The target was the small subunit of propanediol dehydratase from Actinomycetes.

Target sequence: MTPEHISVGNAVDGKLGLSDLRMDPAVLAHQAVVAAEGGNPQLAENFLRAAELATMDDDDVMNLYEALRPHRSTAEELEALRISLENQGAARCAALVEQAAQAYARRGLLR

Starting minibinder sequence: MSEKEKLLKEFKELMVELQKNPKNRKEIIKELLKVLAKIVDSGEFTKKEKKQILLQVVILITDEYDEKFFEVLE

A model of the two together, with the target as the first chain:
């Protein structure tokens, strides 16, 4: 038996459990409410952060990811990014950027 | 097997292992983030695919962020 041939569509939809509904901000926000009511506040925060990412353009999400890699951003660049995310209503992503900037300054991981 | 298929297989195996709540959860998370970086860097995935994979990682990691995890994204 040969390994299943993976196409782009199959990789996205079938094997990774991904669907367009999982990228819908409203669905993710509802899943956060369900997680919080179920006593899992960390999972609720994860869903809300994912909802913020789902609302952003694909390019902006990937730029955020690249900016958060070690040695990729100055403190000034990360502060500008944090402000931009706050202005977009992406408060949880902004908080992550703030945490990264503080950790990177302390640990020598800024550009 | 193609590089894309190898990366997805590795990613899936780590995701399955993480869902078992293993004792070495932090080590598995670090390996998952290394595979994510390879996926992002590979040129084999569209930005939409990379974003979808990133969202799955964000949803599945339930621990508070450990600032040392950012080091593996280097």
């Amino acid at each position: 038996m040969t390994p299943e041939h993976i196409s782009v569509g199959n990789a996205v939809d079938g094997k990774l459990g991904l669907s367009d509904l999982r990228m819908d901000p409203a669905v993710l926000a509802h899943q956060a409410v369900v997680a919080a009511e179920g006593g899992n506040p960390q999972l609720a925060e994860n869903f809300l952060r994912a909802a913020e990412l789902a609302t952003m353009d694909d390019d902006d999400v990937m730029n955020l990811y690249e900016a958060l890699r070690p040695h990729r951003s100055t403190a000034e660049e990360l502060e500008a990014l944090r402000i931009s995310l706050e202005n977009q209503g992406a408060a949880r992503c902004a908080a992550l950027v703030e945490q990264a900037a503080q950790a990177y300054a302390r640990r020598g991981l800024l550009r | 097997m193609s590089e894309k298929e190898k990366l997805l297989k590795e990613f899936k195996e780590l995701m399955v292992e993480l869902q078992k709540n293993p004792k070495n959860r932090k080590e598995i998370i670090k390996e998952l983030l290394k595979v994510l970086a390879k996926i992002v860097d590979s040129g084999e995935f569209t930005k939409k695919e990379k974003k979808q994979i990133l969202l799955q990682v964000v949803i599945l990691i339930t621990d508070e962020y450990d600032e040392k995890f950012f080091e593996v994204l280097e």

All structures and outcomes described here were computed rather than measured, and should be read as plausible but untested predictions.

## Variant 1: V40L, K47L, K51Y

With V40L in binder helix 2 and K47L and K51Y in helix 3, predicted binding was far weaker than for the starting design, which was retained. The lysines had formed salt bridges with target D59 and D58, respectively, and K51 had also hydrogen-bonded to the backbone of target A54 and M56. V40 had rested against target M62 and Y65. The variant could not be placed reliably, so the loss of charge pairing is only a likely cause.

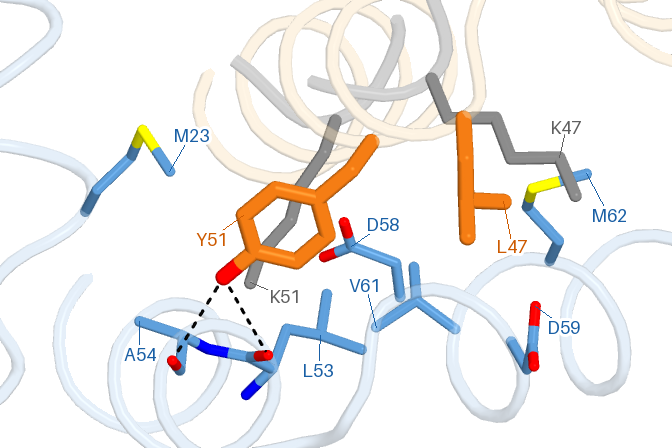
K51Y and K47L near target D58, D59 and M62, with old side chains in gray, new ones in orange and target residues in blue. Throughout, dashed lines are the polar contacts of just the one model drawn; the discussion ignores those that don't recur across predictions.

## Variant 2: K4E, D41K

The charge reversals K4E in helix 1 and D41K in helix 2 sharply decreased predicted affinity and were discarded. K4 had made no stable target contact, whereas D41 had paired with target R69 while lying near the like-charged target E66. A lysine might have been repelled by R69, but no dependable binding mode emerged, and neither mutation was tested alone.

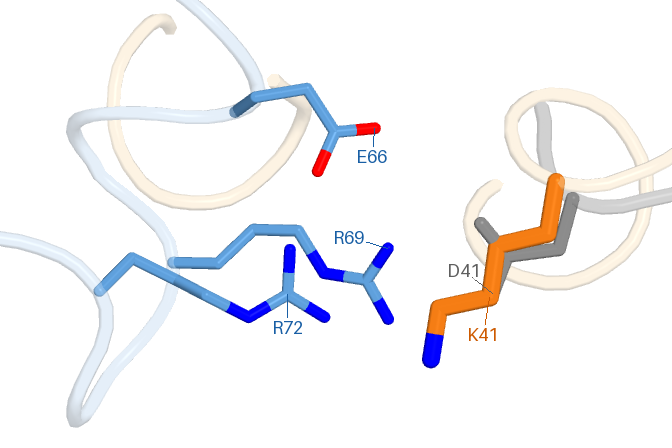
D41K near target E66, R69 and R72, with the variant superimposed on the earlier design's pose.

## Variant 3: L55I, D66F, E67I

Combining L55I in helix 3 with D66F and E67I in helix 4 strengthened predicted binding, and this became the best design so far. I55 kept the leucine's contacts with target M23, L53 and A54, and F66 grazed target L68, where the aspartate had lacked a steady partner. Position 67 exchanged contact with target A103 and a salt bridge to R106 for packing against L96, Q99 and A100 and a backbone hydrogen bond to R107. Binder D63 also gained a salt bridge to target R49. Burying more nonpolar surface may explain the gain, although no single mutation can be credited.

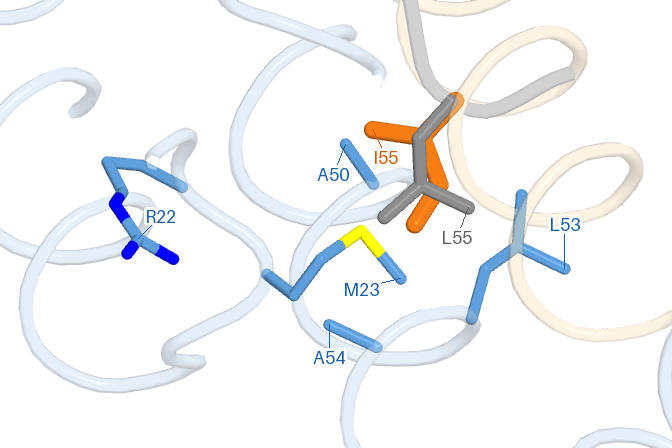
L55I among target M23, L53 and A54.

## Variant 4: D63P

D63P, at the start of helix 4, increased predicted affinity and was carried forward. The aspartate had touched target R49 and L96 and formed a salt bridge with the arginine; the proline simply lay against R49. The contacts therefore did not explain the improvement. Proline is well suited to the first turn of a helix, and its rigid ring may have steadied this junction.

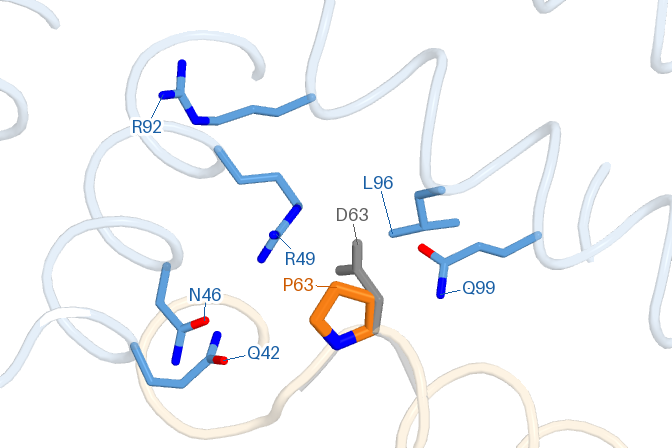
D63P near target R49, L96 and Q99.

## Variant 5: Q52I

Predicted binding was essentially unchanged by Q52I in helix 3, and the mutation was not kept. The glutamine had lain against target L21, while the isoleucine met L18 and M23. Exchanging one nonpolar contact area for another apparently offered no net benefit.

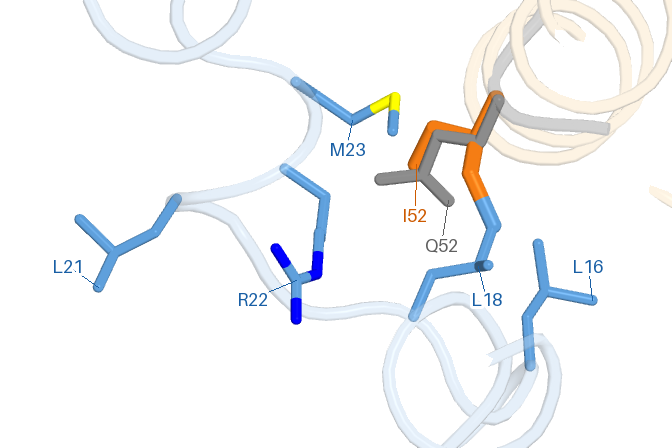
Q52I beside target L18, L21 and M23.

## Variant 6: L54I, Q56R

The helix 3 pair L54I and Q56R scored level with the best design so far and was set aside. L54 had contacted target Y65, and I54 additionally reached V61 and M62. R56 settled against target V12, L21 and M23, where the glutamine had only brushed L21 and M23. Broader contact did not translate into stronger predicted binding.

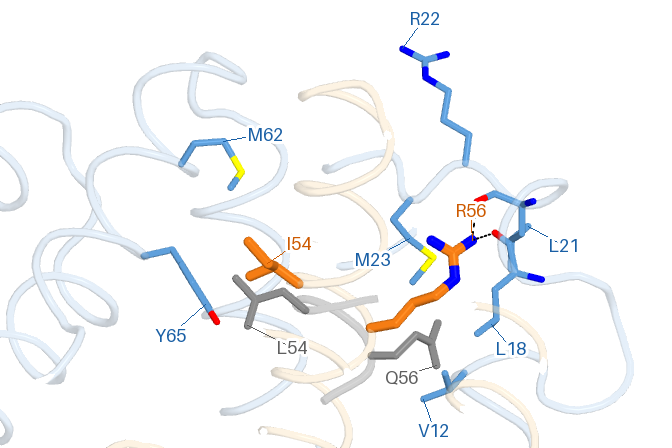
Q56R and L54I with target V12, L21, M23, M62 and Y65.

## Variant 7: P63W

The P63W variant was predicted to bind worse, so proline remained at the start of helix 4. Tryptophan preserved the contact with target R49 and added L96, but the neighboring binder residue T62 lost its contact with target Q42. This suggests that local backbone geometry mattered more here than side-chain surface.

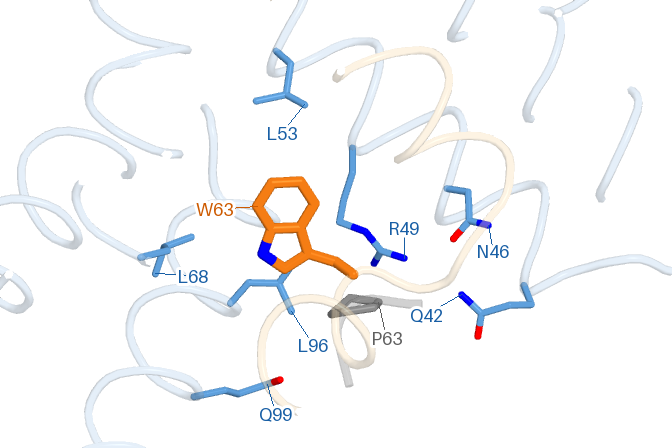
P63W near target Q42, R49 and L96.

## Variant 8: V58S, I59N, P63Q

Predicted affinity decreased when V58S and I59N in helix 3 were combined with P63Q in helix 4, and none was adopted. S58 hydrogen-bonded to target R49 in place of the valine's packing against R49, A50 and L53. N59 retained target N46 and F47 but lost A50, and Q63 left target R49 for hydrogen bonds to Q99 and the L96 backbone. The new polar bonds probably could not repay the loss of nonpolar packing, of proline's rigidity, or of both.

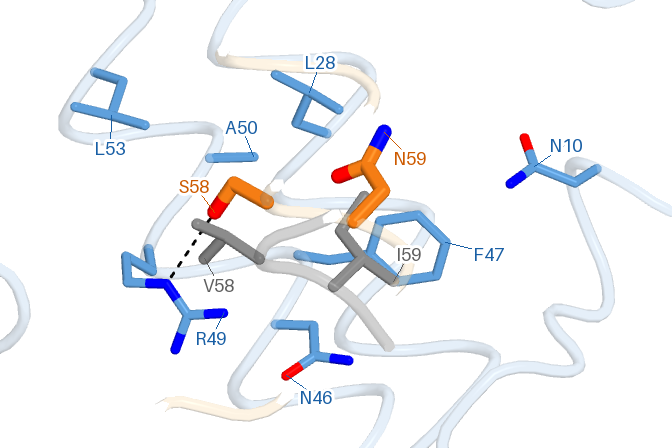
I59N and V58S facing target N46, F47, R49 and A50.

## Variant 9: K4L, K51Y, V58W

K4L in helix 1, with K51Y and V58W in helix 3, was far inferior by the score and was rejected. No reliable complex was obtained. K4 had lain outside the interface, but tyrosine could not reproduce the salt bridge from K51 to target D58, and tryptophan may have been too large for the valine's site against target R49, A50 and L53. Both variants containing K51Y fared very poorly, which implicates that mutation without isolating it.

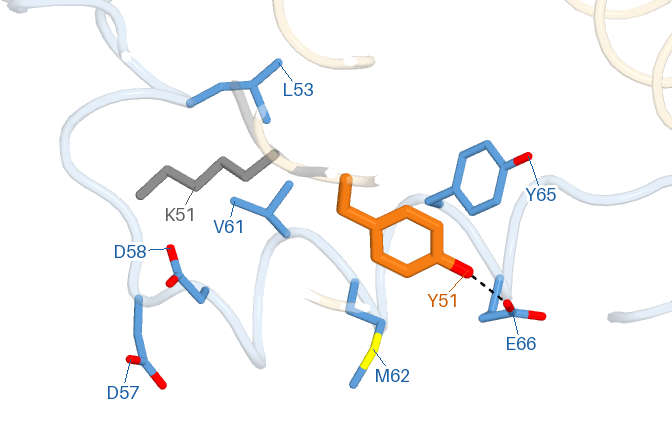
K51Y near target D58, V61 and M62.

## Variant 10: E49L, I55V

Introducing E49L and I55V into helix 3 made no appreciable difference to predicted affinity, and neither was retained. L49 only skimmed target L18, against which the glutamate had packed. The shorter V55 kept target M23 but no longer reached L53 or A54. Gains elsewhere, including a hydrogen bond from binder Q56 to target R22, may have offset these losses.

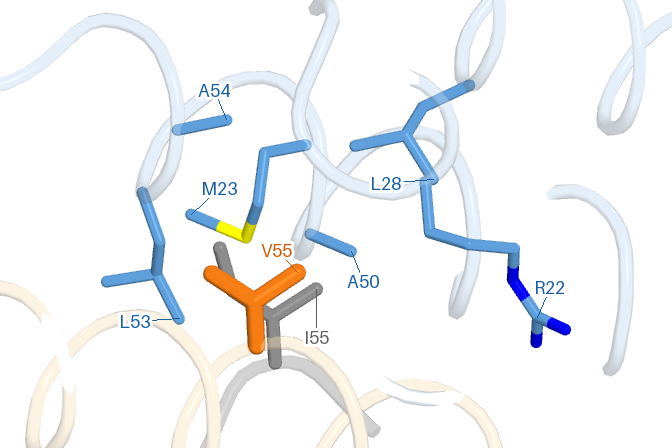
I55V with target M23, L53 and A54.

## Variant 11: L54I

Tested alone, L54I in helix 3 left predicted binding about where it was, and leucine was kept. As in variant 6, the isoleucine added target V61 and M62 to the existing contact with Y65. Either aliphatic side chain seemed adequate for this nonpolar surface.

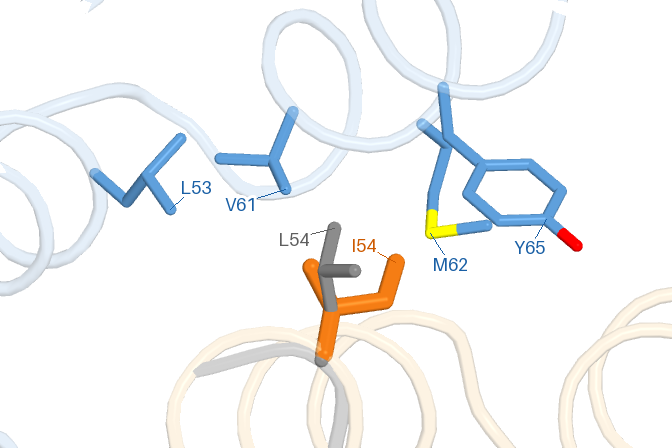
L54I against target V61, M62 and Y65.

## Variant 12: D41S

D41S in helix 2 was neutral by the score and was not carried forward. Serine made no persistent target contact, removing both the salt bridge to target R69 and the repulsion from E66. These effects may have roughly cancelled. Loss of that salt bridge alone was therefore unlikely to account for variant 2.

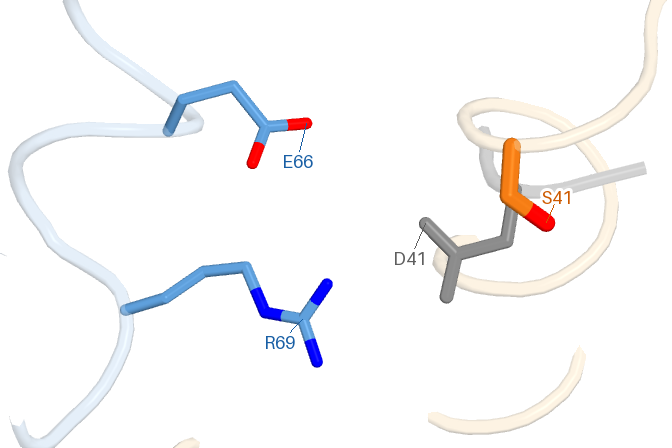
D41S opposite target E66 and R69.

## Variant 13: K12F, L54I

A variant carrying K12F in helix 1 and L54I in helix 3 was predicted to bind about as well as the best design so far, which stayed in place. K12 had touched target V12 and hydrogen-bonded to the K15 backbone; the phenylalanine instead lay against target G17 and L21. I54 again spanned target V61, M62 and Y65. Since L54I alone was neutral, the aromatic ring apparently added little.

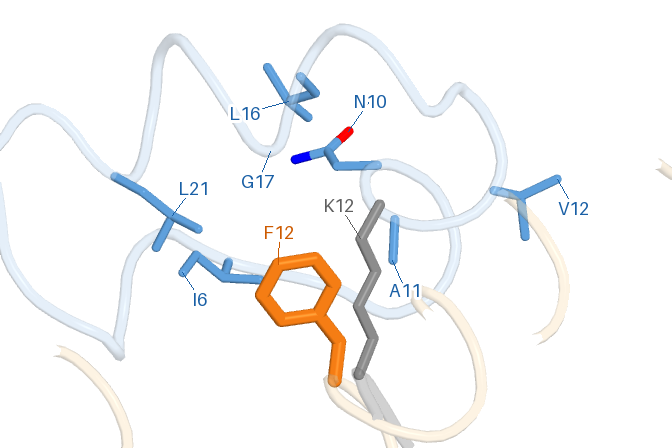
K12F near target V12, G17 and L21.

## Variant 14: V16L, K47H

Predicted affinity held steady with V16L in helix 1 and K47H in helix 3, and both were dropped. Position 16 traded packing against target V12 for a glancing contact with D13. H47 kept target M62, added D58 and replaced the salt bridge to D59 with a hydrogen bond. A polar partner for this acidic patch may thus have been sufficient at position 47.

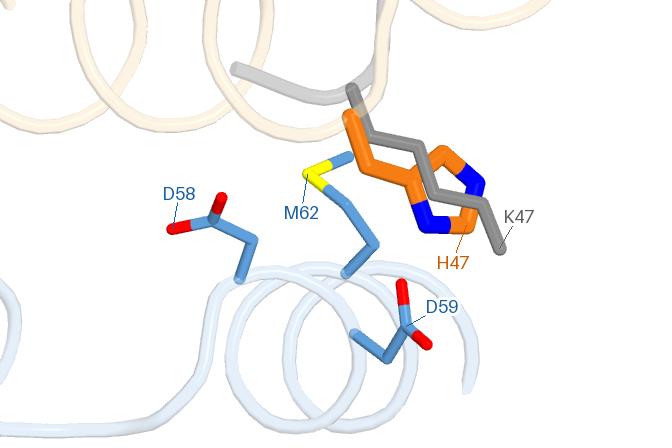
K47H beside target D58, D59 and M62.

## Variant 15: F70S, L73M

With F70S and L73M in helix 4, the binder was predicted to bind better and became the best design so far. F70 had lain against target Y65, L68 and R69, whereas the small serine sat against P70 and Y104 and hydrogen-bonded to Y104 and R107. M73 turned the leucine's marginal contacts into packing against target Y65 and a backbone hydrogen bond to R69. Binder F66 also now packed against target Y65 and L68. Removing the ring at position 70 may have made room for F66, although the two mutations were not separated.

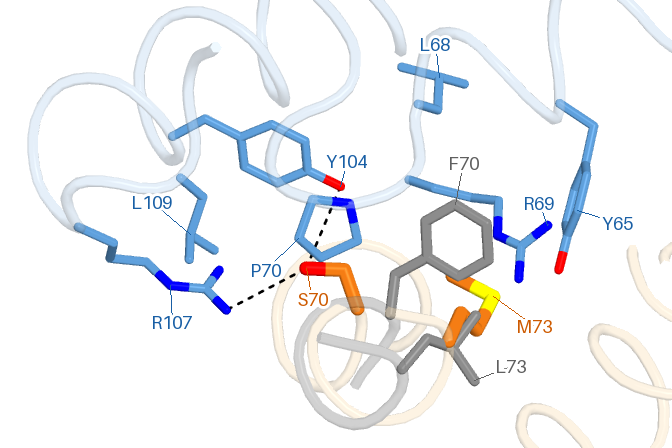
F70S and L73M with target Y65, R69, P70, Y104 and R107.

## Variant 16: K12Q

K12Q in helix 1 had no clear effect on predicted binding and was not adopted. In the updated design the lysine had no consistent target contact, and the glutamine only grazed target G14 and L16. As in variant 13, this position appeared peripheral.

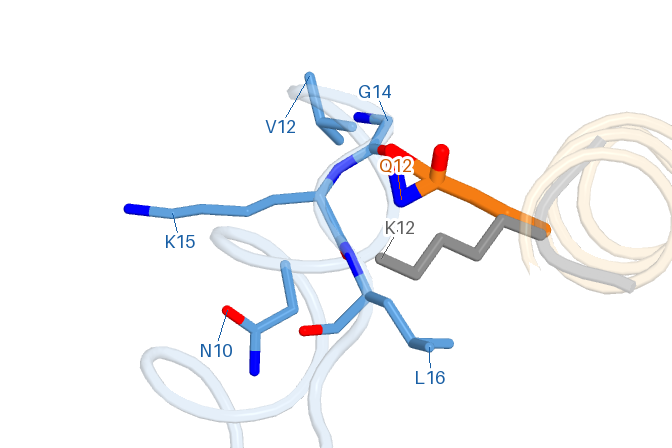
K12Q near target G14, K15 and L16.

## Variant 17: F11N, V58L, F66L

Together, F11N, V58L and F66L, in helices 1, 3 and 4, scored about the same as the best design so far and did not replace it. Neither residue at position 11 engaged the target. L58 made only light contact with target N46, R49 and L53, in place of the valine's firmer packing, and position 66 shifted from target Y65 and L68 to L96. New contacts from binder I55 to target A50 and from binder Q56 to target L18 may have compensated.

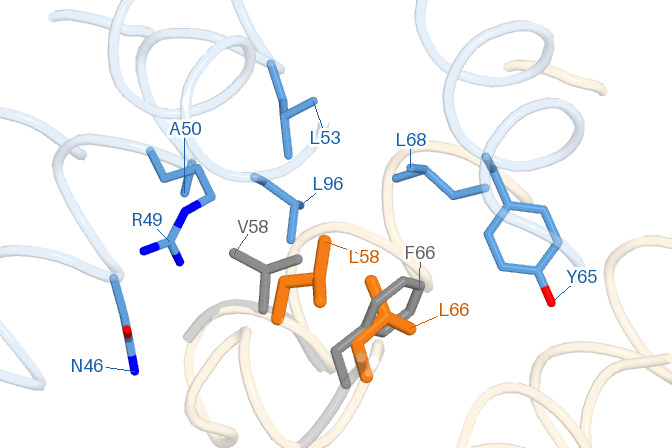
V58L and F66L among target R49, L53, Y65, L68 and L96.

## Variant 18: D41Y, V58A, I59F

D41Y in helix 2, with V58A and I59F in helix 3, greatly weakened predicted binding, and the variant was discarded. Y41 hydrogen-bonded to target E66 and R69 in place of the aspartate's charge interactions. A58 kept target A50 but lost R49 and L53, while F59 added packing against target R22 and N46 to the isoleucine's contacts. The contacts hardly explained so large a decline, but shrinking one side chain and enlarging its neighbor may have spoiled the fit around target A50.

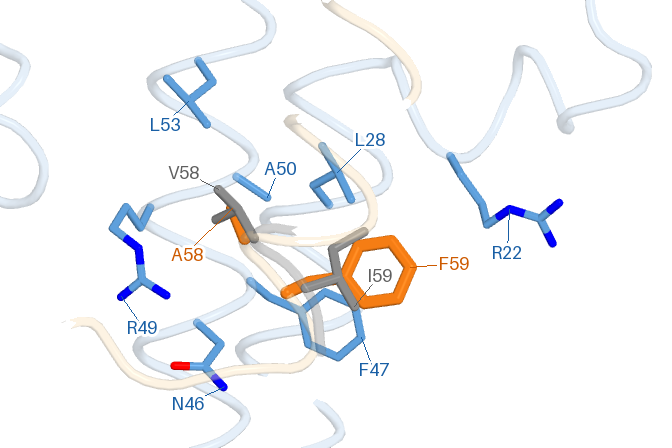
I59F and V58A facing target R22, F47, R49, A50 and L53.

## Variant 19: I67Q, K68R

A large decrease in predicted affinity followed I67Q and K68R in helix 4, and neither was kept. Q67 preserved the backbone hydrogen bond to target R107 but abandoned L96, Q99 and A100 for A103. R68 merely brushed target R107, losing the backbone hydrogen bond made by K68. Binder S70 also parted from target Y104, and binder E71 from target L109. Removing a hydrophobic anchor may have unseated the helix, though K68R could have contributed.

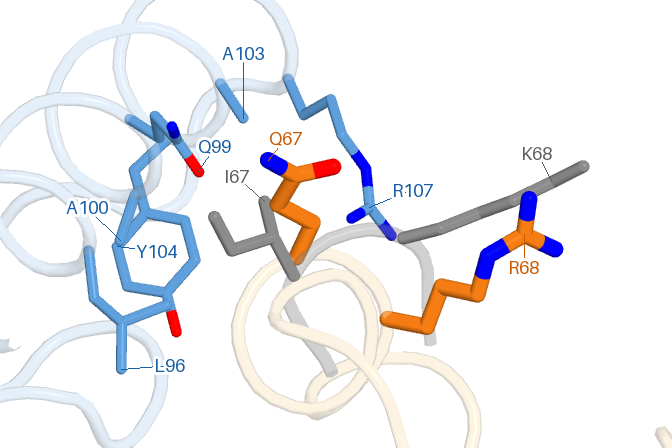
I67Q and K68R near target L96, A100, A103 and R107.

## The resulting design

The best design overall was variant 15, which carried L55I, D63P, D66F, E67I, F70S and L73M. Its predicted binding was far stronger than that of the starting design, and its interface was modelled with confidence.

Final sequence: MSEKEKLLKEFKELMVELQKNPKNRKEIIKELLKVLAKIVDSGEFTKKEKKQILIQVVILITPEYFIKFSEVME

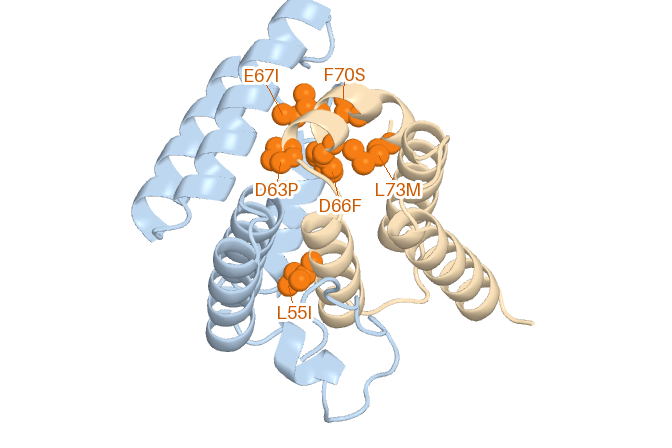
The whole final complex, with the target in pale blue, the binder in pale orange and side chains that differ from the start as orange spheres.

Along binder helix 3, the predictions favored medium-sized aliphatic residues: leucine or isoleucine at 54 against target Y65, I55 against target M23, L53 and A54, and V58 and I59 around target F47, R49 and A50. The acidic target pair D58 and D59 was best served by lysine at binder position 51 and lysine or histidine at 47.

In helix 4, they favored proline at the start, nonpolar residues at 66 and 73 near target Y65, and isoleucine at 67 against target L96 and A100. These were accompanied by a small hydrogen-bonding serine at 70, facing target Y104 and R107. Of the retained mutations, only D63P was shown to help on its own.

The predictions disfavored tryptophan at binder position 63. They also disfavored combinations that replaced K51 with tyrosine, put polar or very differently sized residues at 58 and 59, placed lysine or tyrosine at 41, or paired Q67 with R68. Added or exchanged contacts at binder positions 12, 52, 54 and 56 brought no predicted benefit.